Side-chain replacements in a minibinder against a PIN domain protein

The starting design was an 84-residue minibinder that laid its second and third helices against a largely helical face of its target, a PIN domain protein from a toxin system of Geodermatophilaceae. Every structure and outcome described here was computed, and none was measured.

Target sequence: MIVLDASALLALIKQEPGWDVVATAAAAEDATVSSVNYSETLQKAARLGVQPELVDSHLDALGITVSQFGRLDARLAASFYRHGSDLSLGDRACLALARNLSSPAYTADRAWLNWASQLAVEVRVIRGAAT

Starting binder sequence: QRLFRMVVEYLELARRAKNPRIKRILERLRDLFIKASGKLEEREDDDDDDDDDDDDVMDEEQARELFNWLESYHDLIVDLMKKQ

The two are predicted to dock like this:
Amino acid sequence: MIVLDASALLALIKQEPGWDVVATAAAAEDATVSSVNYSETLQKAARLGVQPELVDSHLDALGITVSQFGRLDARLAASFYRHGSDLSLGDRACLALARNLSSPAYTADRAWLNWASQLAVEVRVIRGAAT
Amino acid sequence: QRLFRMVVEYLELARRAKNPRIKRILERLRDLFIKASGKLEEREDDDDDDDDDDDDVMDEEQARELFNWLESYHDLIVDLMKKQ
Repeated sequence: MIVLDASALLALIKQEPGWDVVATAAAAEDATVSSVNYSETLQKAARLGVQPELVDSHLDALGITVSQFGRLDARLAASFYRHGSDLSLGDRACLALARNLSSPAYTADRAWLNWASQLAVEVRVIRGAAT
Repeated sequence: QRLFRMVVEYLELARRAKNPRIKRILERLRDLFIKASGKLEEREDDDDDDDDDDDDVMDEEQARELFNWLESYHDLIVDLMKKQ
């Protein structure tokens, strides 16, 4: 299973750089997104003129599920908080879901690599990979 | 045209897919294409039916972006099927 953050999901929908990495992974394995990151995706997509129903059509076609941000996720996301870190609640929600599912987190944010080993989450950055 | 060709190609890929996950994705993409095409044709006809806002889910520019997206995804899926 793989877990997508809002940046990875938006890249997939808008075919931004790295969308092919996300699309390849979602075709190979079950994919999910935290409801927190789903909400972020809808907000950003709306600003780009993409309606929620169209976002949902992409998710449904690719079999990408929306995972509820539940009590277990919330507890783990709280434990990921570090003073001075740039990890938002949305970032920690994605990372917590990935940890709870023992699954890699996909993101466009290379800063997550600084946290991968410390949080025991496999992080895969969707762009910046050298050819 | 391009839309019809893409539907046919997704159908053929779904028939040949060995991976049941890829097969299901291809079938859902085919269904999305068919549904979107049917709605676009109905909305563009001069039947003078009620133009409810529910059909505004995809305007002409968004439909073009979806078609381009599906073309790019087709090439990626073909590549994935070769690796299996």

On binder helix 2, R21 formed a salt bridge with target D30, while I25, R28, L29 and L32 covered target A27, S57, A61 and L62. On helix 3, Q62 reached the target backbone at G49, W69 lay against target Q15 and H58, and S72, Y73, L76 and L80 followed the target surface from W19 to T24. Each variant was made from the best binder so far, called the parent, and compared with it.

The first variant was R21Q+L32M+W69Y. R21 had contacted target residues A26 through D30, L32 had touched target S57, and W69 had hydrogen-bonded to target L12 and Q15. The variant ranked lower. It could not be placed reliably on the target, and the effects of the three replacements could not be separated.

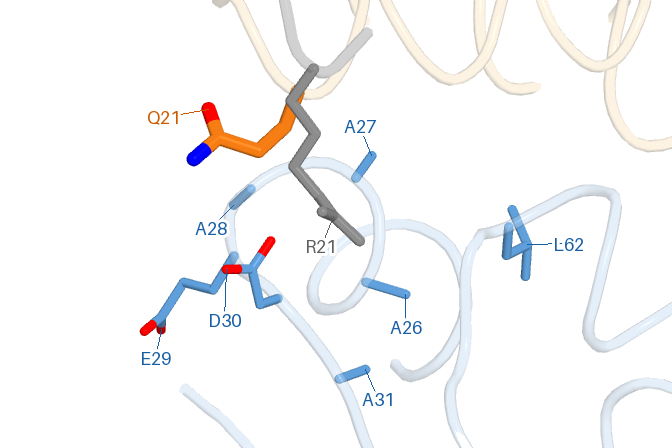
R21Q is shown near target A26 through A31 and L62, with the old side chain gray, the new one orange and target residues blue. Dashes in these pictures mark polar contacts in a single prediction; the discussion ignores those that don't recur across predictions.

I25L altered a helix 2 residue that rested on target A27 and L62. The predicted effect was positive, and this variant became the parent. L25 kept only the L62 contact, but R21 and W69 gained hydrogen bonds to the target backbone at A28 and I13, respectively, and L32 shifted from target S57 to A61. Leucine branches farther from the backbone than isoleucine and may have let the helix settle better.

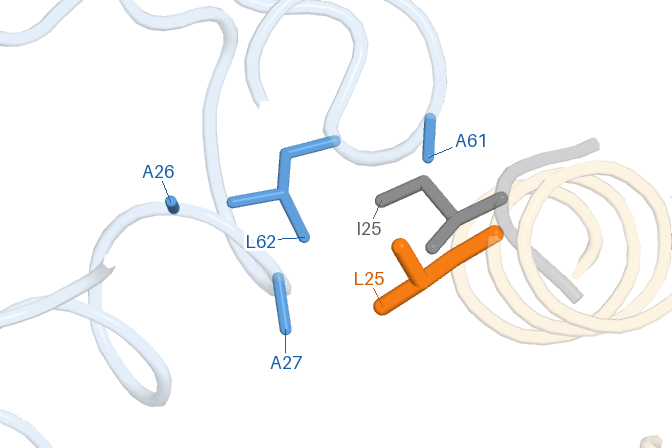
I25L is shown with target A26, A27, A61 and L62.

Q62N shortened the helix 3 amide that bonded to the backbone of target G49. It was computed to be unfavorable. N62 kept that bond, added one to the backbone of target Q51 and packed against target Q51 and L54, while W69 lost its bond to target I13. The shorter side chain may have improved the local fit at a cost farther along the helix.

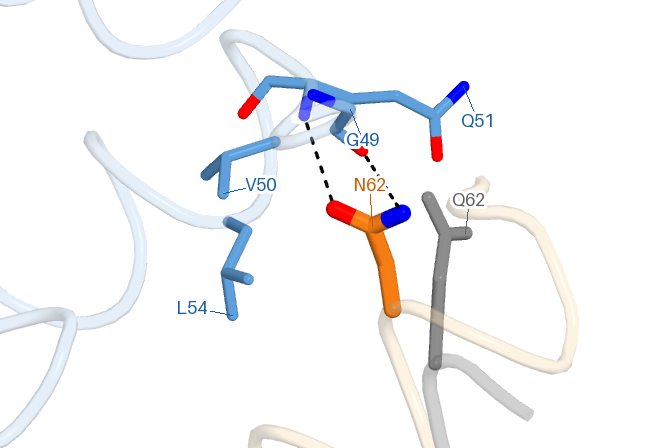
Q62N is shown with target G49, V50, Q51 and L54.

S72K put a long, charged side chain where serine had hydrogen-bonded to target Q15 and touched target W19. It was predicted to be strongly damaging. K72 lay against both residues without the hydrogen bond, W69 lost its backbone bond to target Q15, and L76 left target W19. In this parent, lysine probably crowded its neighbors.

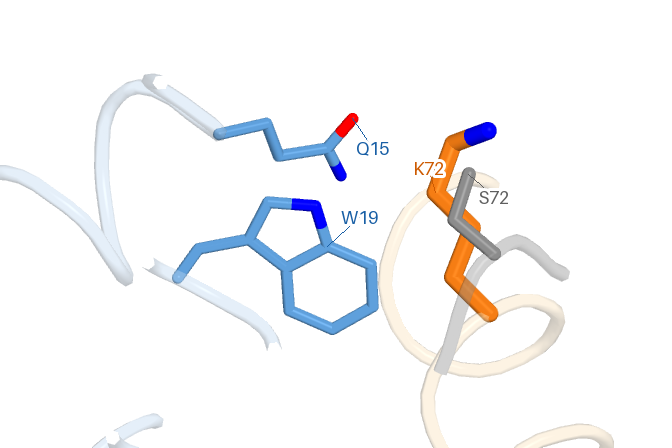
S72K is shown with target Q15 and W19.

D54E+W69A changed a loop residue with no lasting target contact and removed the indole that had bonded to the backbone of target L12 and I13 and packed against target Q15, H58 and L62. The predicted effect was negative. A69 only grazed target Q15 and H58, and L80 lost target T24. Uncompensated loss of the ring was a plausible cause, although D54E was not tested alone.

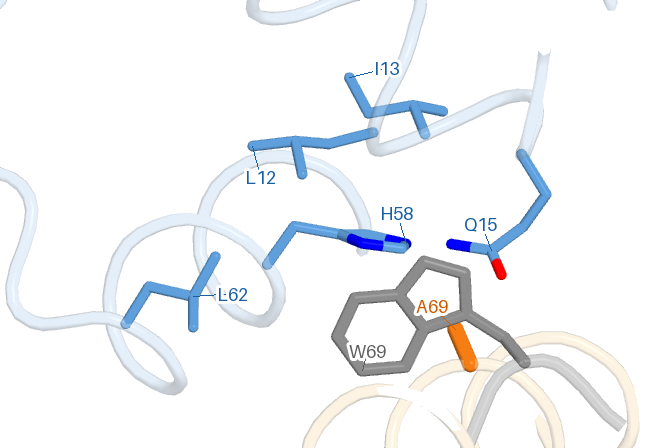
W69A is shown with target L12, I13, Q15, H58 and L62.

R21K kept the positive charge of an arginine that paired with target D30, bonded to the backbone of target A28 and lay along target A27 through D30. The variant ranked far lower, and no dependable binding arrangement emerged. Charge alone was apparently insufficient, perhaps because lysine lacks the flat guanidinium group that can donate hydrogen bonds across a wider span.

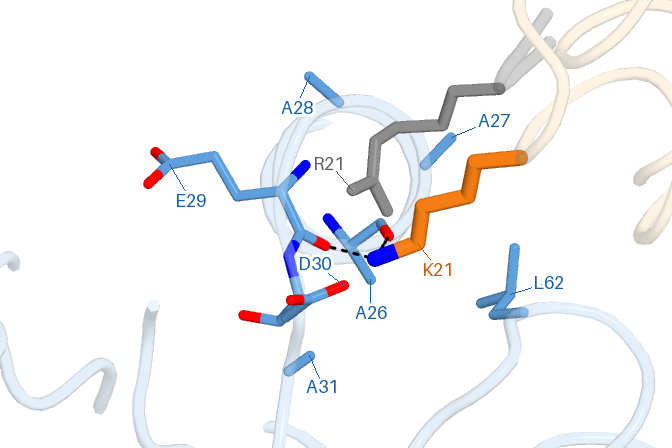
R21K is shown with target A26 through A31 and L62.

D59T+Q62N+L80I combined changes to a loop aspartate without a steady partner, the glutamine bonded to target G49 and the leucine on target T24. The combination was computed to be unfavorable. T59 and N62 both hydrogen-bonded to target Q51, and I80 stayed on T24, but the bonds from R21 to target A28 and from W69 to target I13 disappeared. As with Q62N alone, local gains may have been offset elsewhere.

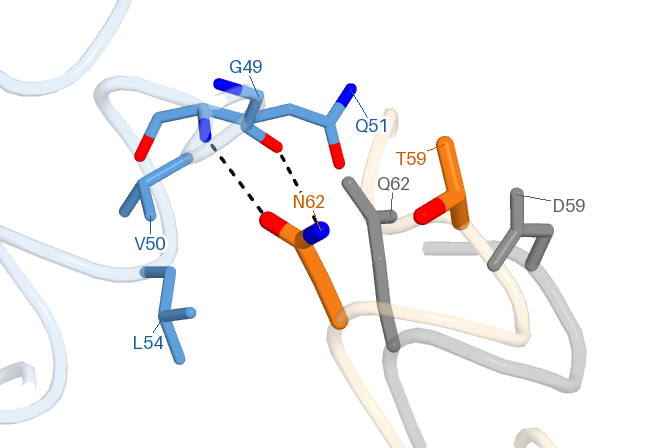
Q62N and D59T are shown with target G49, V50, Q51 and L54.

R21Y+Q62I+E65W replaced three polar residues: the arginine paired with target D30, the glutamine bonded to target G49 and a helix 3 glutamate that brushed target K14. The predicted effect was strongly negative. With no reliable model of the complex, the loss of the salt bridge and the amide hydrogen bond was only a possible explanation.

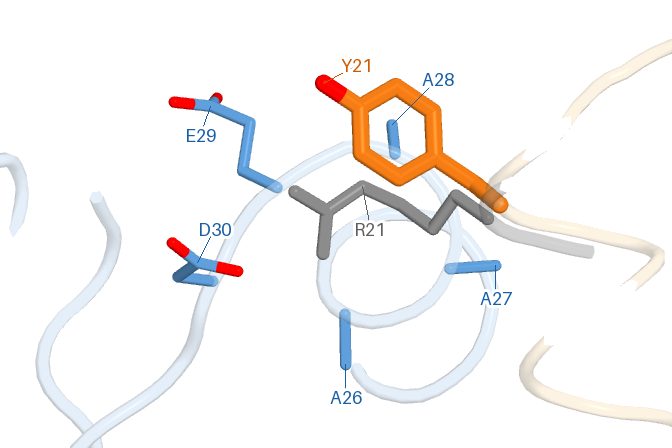
R21Y is shown with target A26 through D30, with the variant laid onto the parent's pose.

L29M lengthened a helix 2 side chain that made only light contact with target A61 and L62. The variant ranked far lower. M29 touched the same residues just as lightly, so the local contacts did not explain the result. Elsewhere, W69 traded its bonds to target I13 and Q15 for one to target H58, and R21 lost its bond to target A28, suggesting a wider shift in fit.

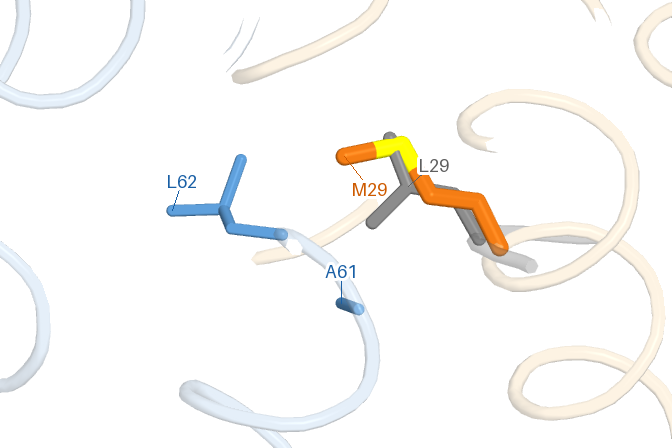
L29M is shown with target A61 and L62.

Q62N+F67L+W69A changed three helix 3 residues. Q62 had bonded to target G49, F67 had no persistent target contact, and W69 had engaged target L12, I13, Q15, H58 and L62. The combination was predicted to be advantageous, and all three replacements were carried forward. N62 bonded to the backbone of target G49 and Q51 and to the Q51 side chain, A69 made only glancing contacts, and binder M58 reached target E53.

Q62N had been unfavorable alone, as had W69A alongside D54E. Removing the bulky ring may have freed helix 3 to follow the shorter asparagine, or F67L may have adjusted the binder's own packing. No variant distinguished these possibilities.

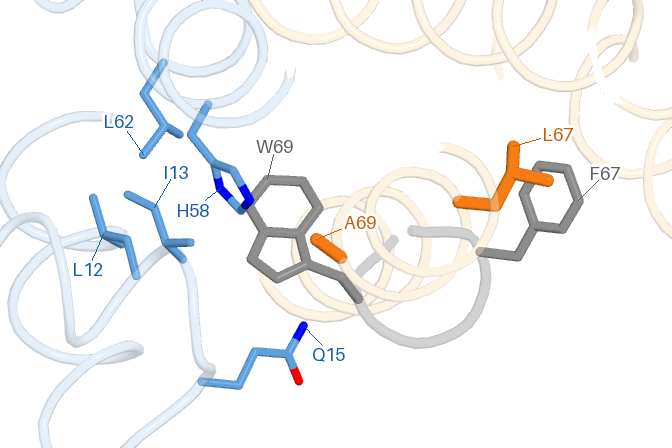
W69A and F67L are shown with target L12, I13, Q15, H58 and L62.

V8A+A14I changed two helix 1 residues, neither in steady contact with the target. The pair was computed to be favorable and joined the parent. Both positions stayed out of the interface, while binder E65 gained a contact with target L54. The benefit was presumably indirect, perhaps through the way helix 1 supported the other helices.

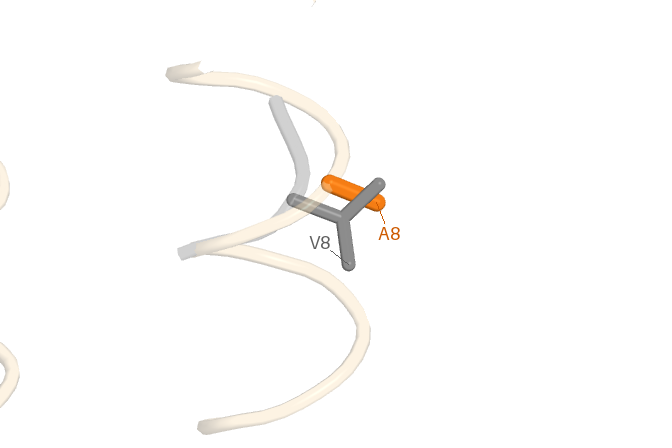
V8A is shown with no target residue close enough to be drawn.

R21Y was then made alone, at an arginine that now bonded to the backbone of target E29 as well as pairing with target D30. The variant ranked lower. Y21 lay along target A28 through D30 and hydrogen-bonded to D30, but the salt bridge and backbone bond were gone. A neutral hydroxyl seemed only a partial substitute for guanidinium beside this acidic loop.

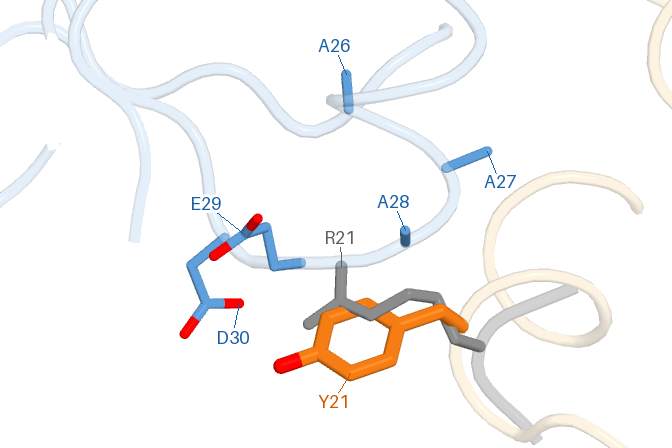
R21Y is shown with target A26 through D30.

In R28Y+L32I+Y73F, the replaced arginine had bonded to the backbone of target D60 and A61, and the leucine had covered target S57, D60 and A61. Y73 had nestled among target L12, W19, A23, H58, A61 and L62, hydrogen-bonding to H58. The variant was predicted to be severely damaging, and its placement on the target was uncertain. Loss of the tyrosine hydroxyl or the arginine's bonds could have contributed, as could the new branching at position 32.

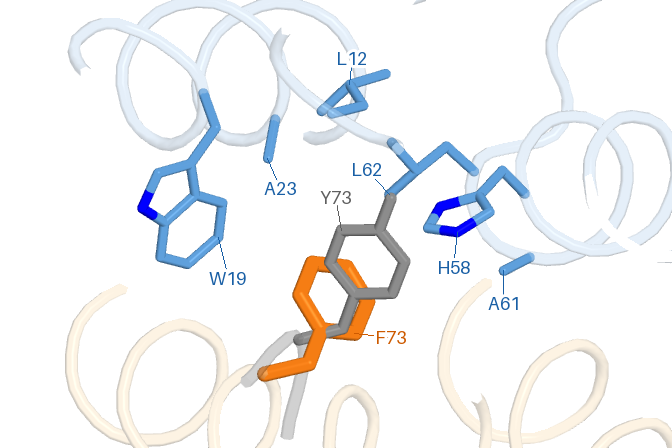
Y73F is shown with target L12, W19, A23, H58, A61 and L62, with the variant laid onto the parent's pose.

L32N+V57M+L66R changed the leucine on target S57, D60 and A61, a loop valine that skimmed target Q51 and E53, and a helix 3 leucine on target L54 and S57. It was computed to be highly unfavorable. N32 made only a hydrogen bond to target D60, R66 kept only target S57, and M57 had no stable contact. Binder M58 and D59 also lost contacts. Polar side chains probably covered this target helix less well than the two leucines had.

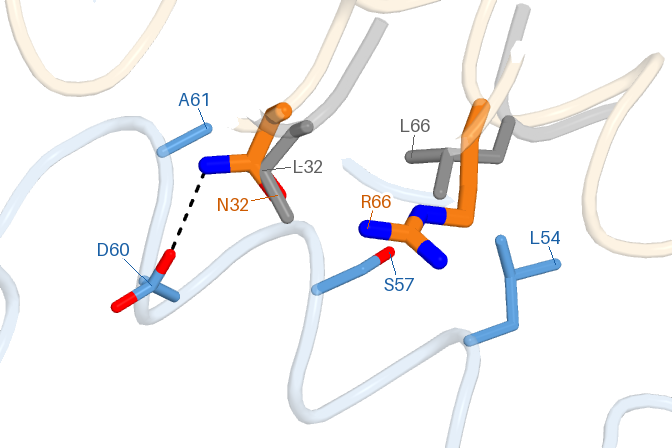
L32N and L66R are shown with target L54, S57, D60 and A61.

L32D+V57I+Y73H revisited the leucine beside target D60, the valine near target Q51 and E53, and the tyrosine bonded to target H58. The variant ranked far lower and gave no trustworthy complex. Aspartate may have been repelled by target D60, and histidine may have underfilled the tyrosine's site, but neither effect was isolated.

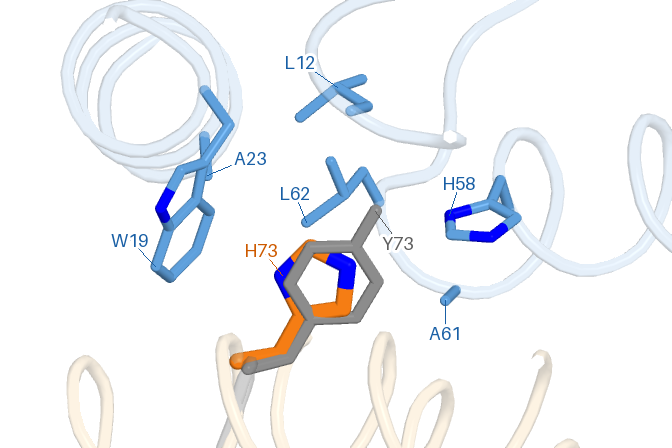
Y73H is shown with target L12, W19, A23, H58, A61 and L62, with the variant laid onto the parent's pose.

Y73M+L80F replaced the same tyrosine and a leucine in slight contact with target T24 and A27. The predicted effect was strongly negative. M73 retained only target L62 and made no bond to target H58, while F80 rested on target T24. The lost contacts pointed to position 73, although a cost from F80 could not be excluded.

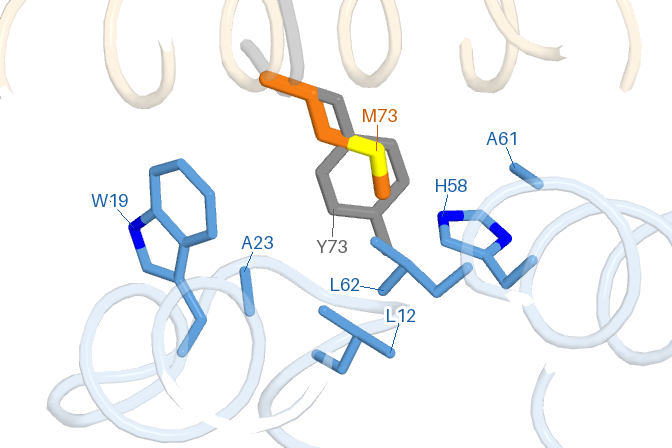
Y73M is shown with target L12, W19, A23, H58, A61 and L62.

S72K was made again in the current parent, where serine still bonded to target Q15 and touched target W19. It was predicted to be tolerated, ranking about level with the parent, and was not carried forward. K72 packed against both residues and this time kept a hydrogen bond to Q15. Alanine at binder position 69, one turn away, may have left room that tryptophan had denied, although the two parents also differed elsewhere.

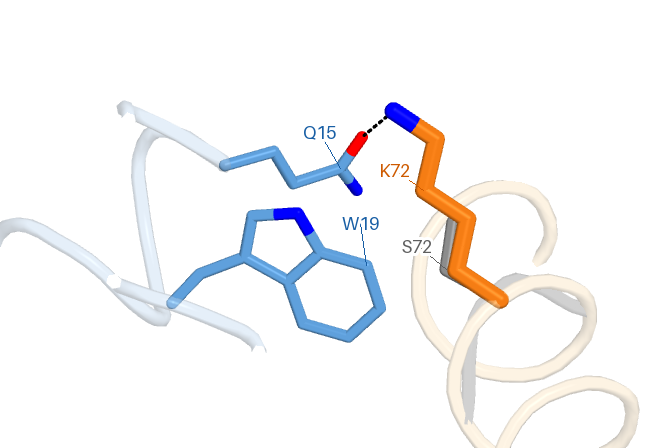
S72K is shown beside target Q15 and W19.

The best design overall was V8A+A14I+I25L+Q62N+F67L+W69A. It ranked far higher than the starting design, and its interface was predicted with confidence.

Final binder sequence: QRLFRMVAEYLELIRRAKNPRIKRLLERLRDLFIKASGKLEEREDDDDDDDDDDDDVMDEENARELLNALESYHDLIVDLMKKQ

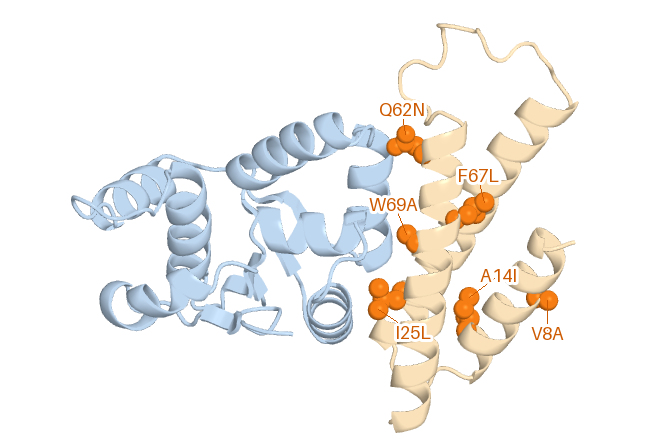
The whole final complex is shown with the target pale blue, the binder pale orange and side chains that differ from the start as orange spheres.

On binder helix 2, the predictions favored arginine at position 21, where it could reach both target D30 and the neighboring backbone. They also favored leucines at 25, 29 and 32 over the surface around target A27, S57 and A61, with R28 bonding to the target backbone alongside. On helix 3, they favored tyrosine at 73, which filled a largely nonpolar site and bonded to target H58, flanked by L66 and L76. The evidence for positions 28, 32, 66 and 73 came only from combined replacements, and L76 was never varied. Serine at 72 sufficed to engage target Q15. Asparagine at 62 suited the target loop from G49 to Q51, but was favored only together with L67 and A69.

The predictions argued against lysine or tyrosine at binder position 21, methionine at 29, and combinations that put polar residues at 32 and 66 or removed Y73. Lysine at 72 was best avoided in the parent that still carried W69. Overall, they favored a binder with an arginine anchor, a well-enclosed tyrosine and a close layer of leucines, with each further replacement judged together with its neighbors.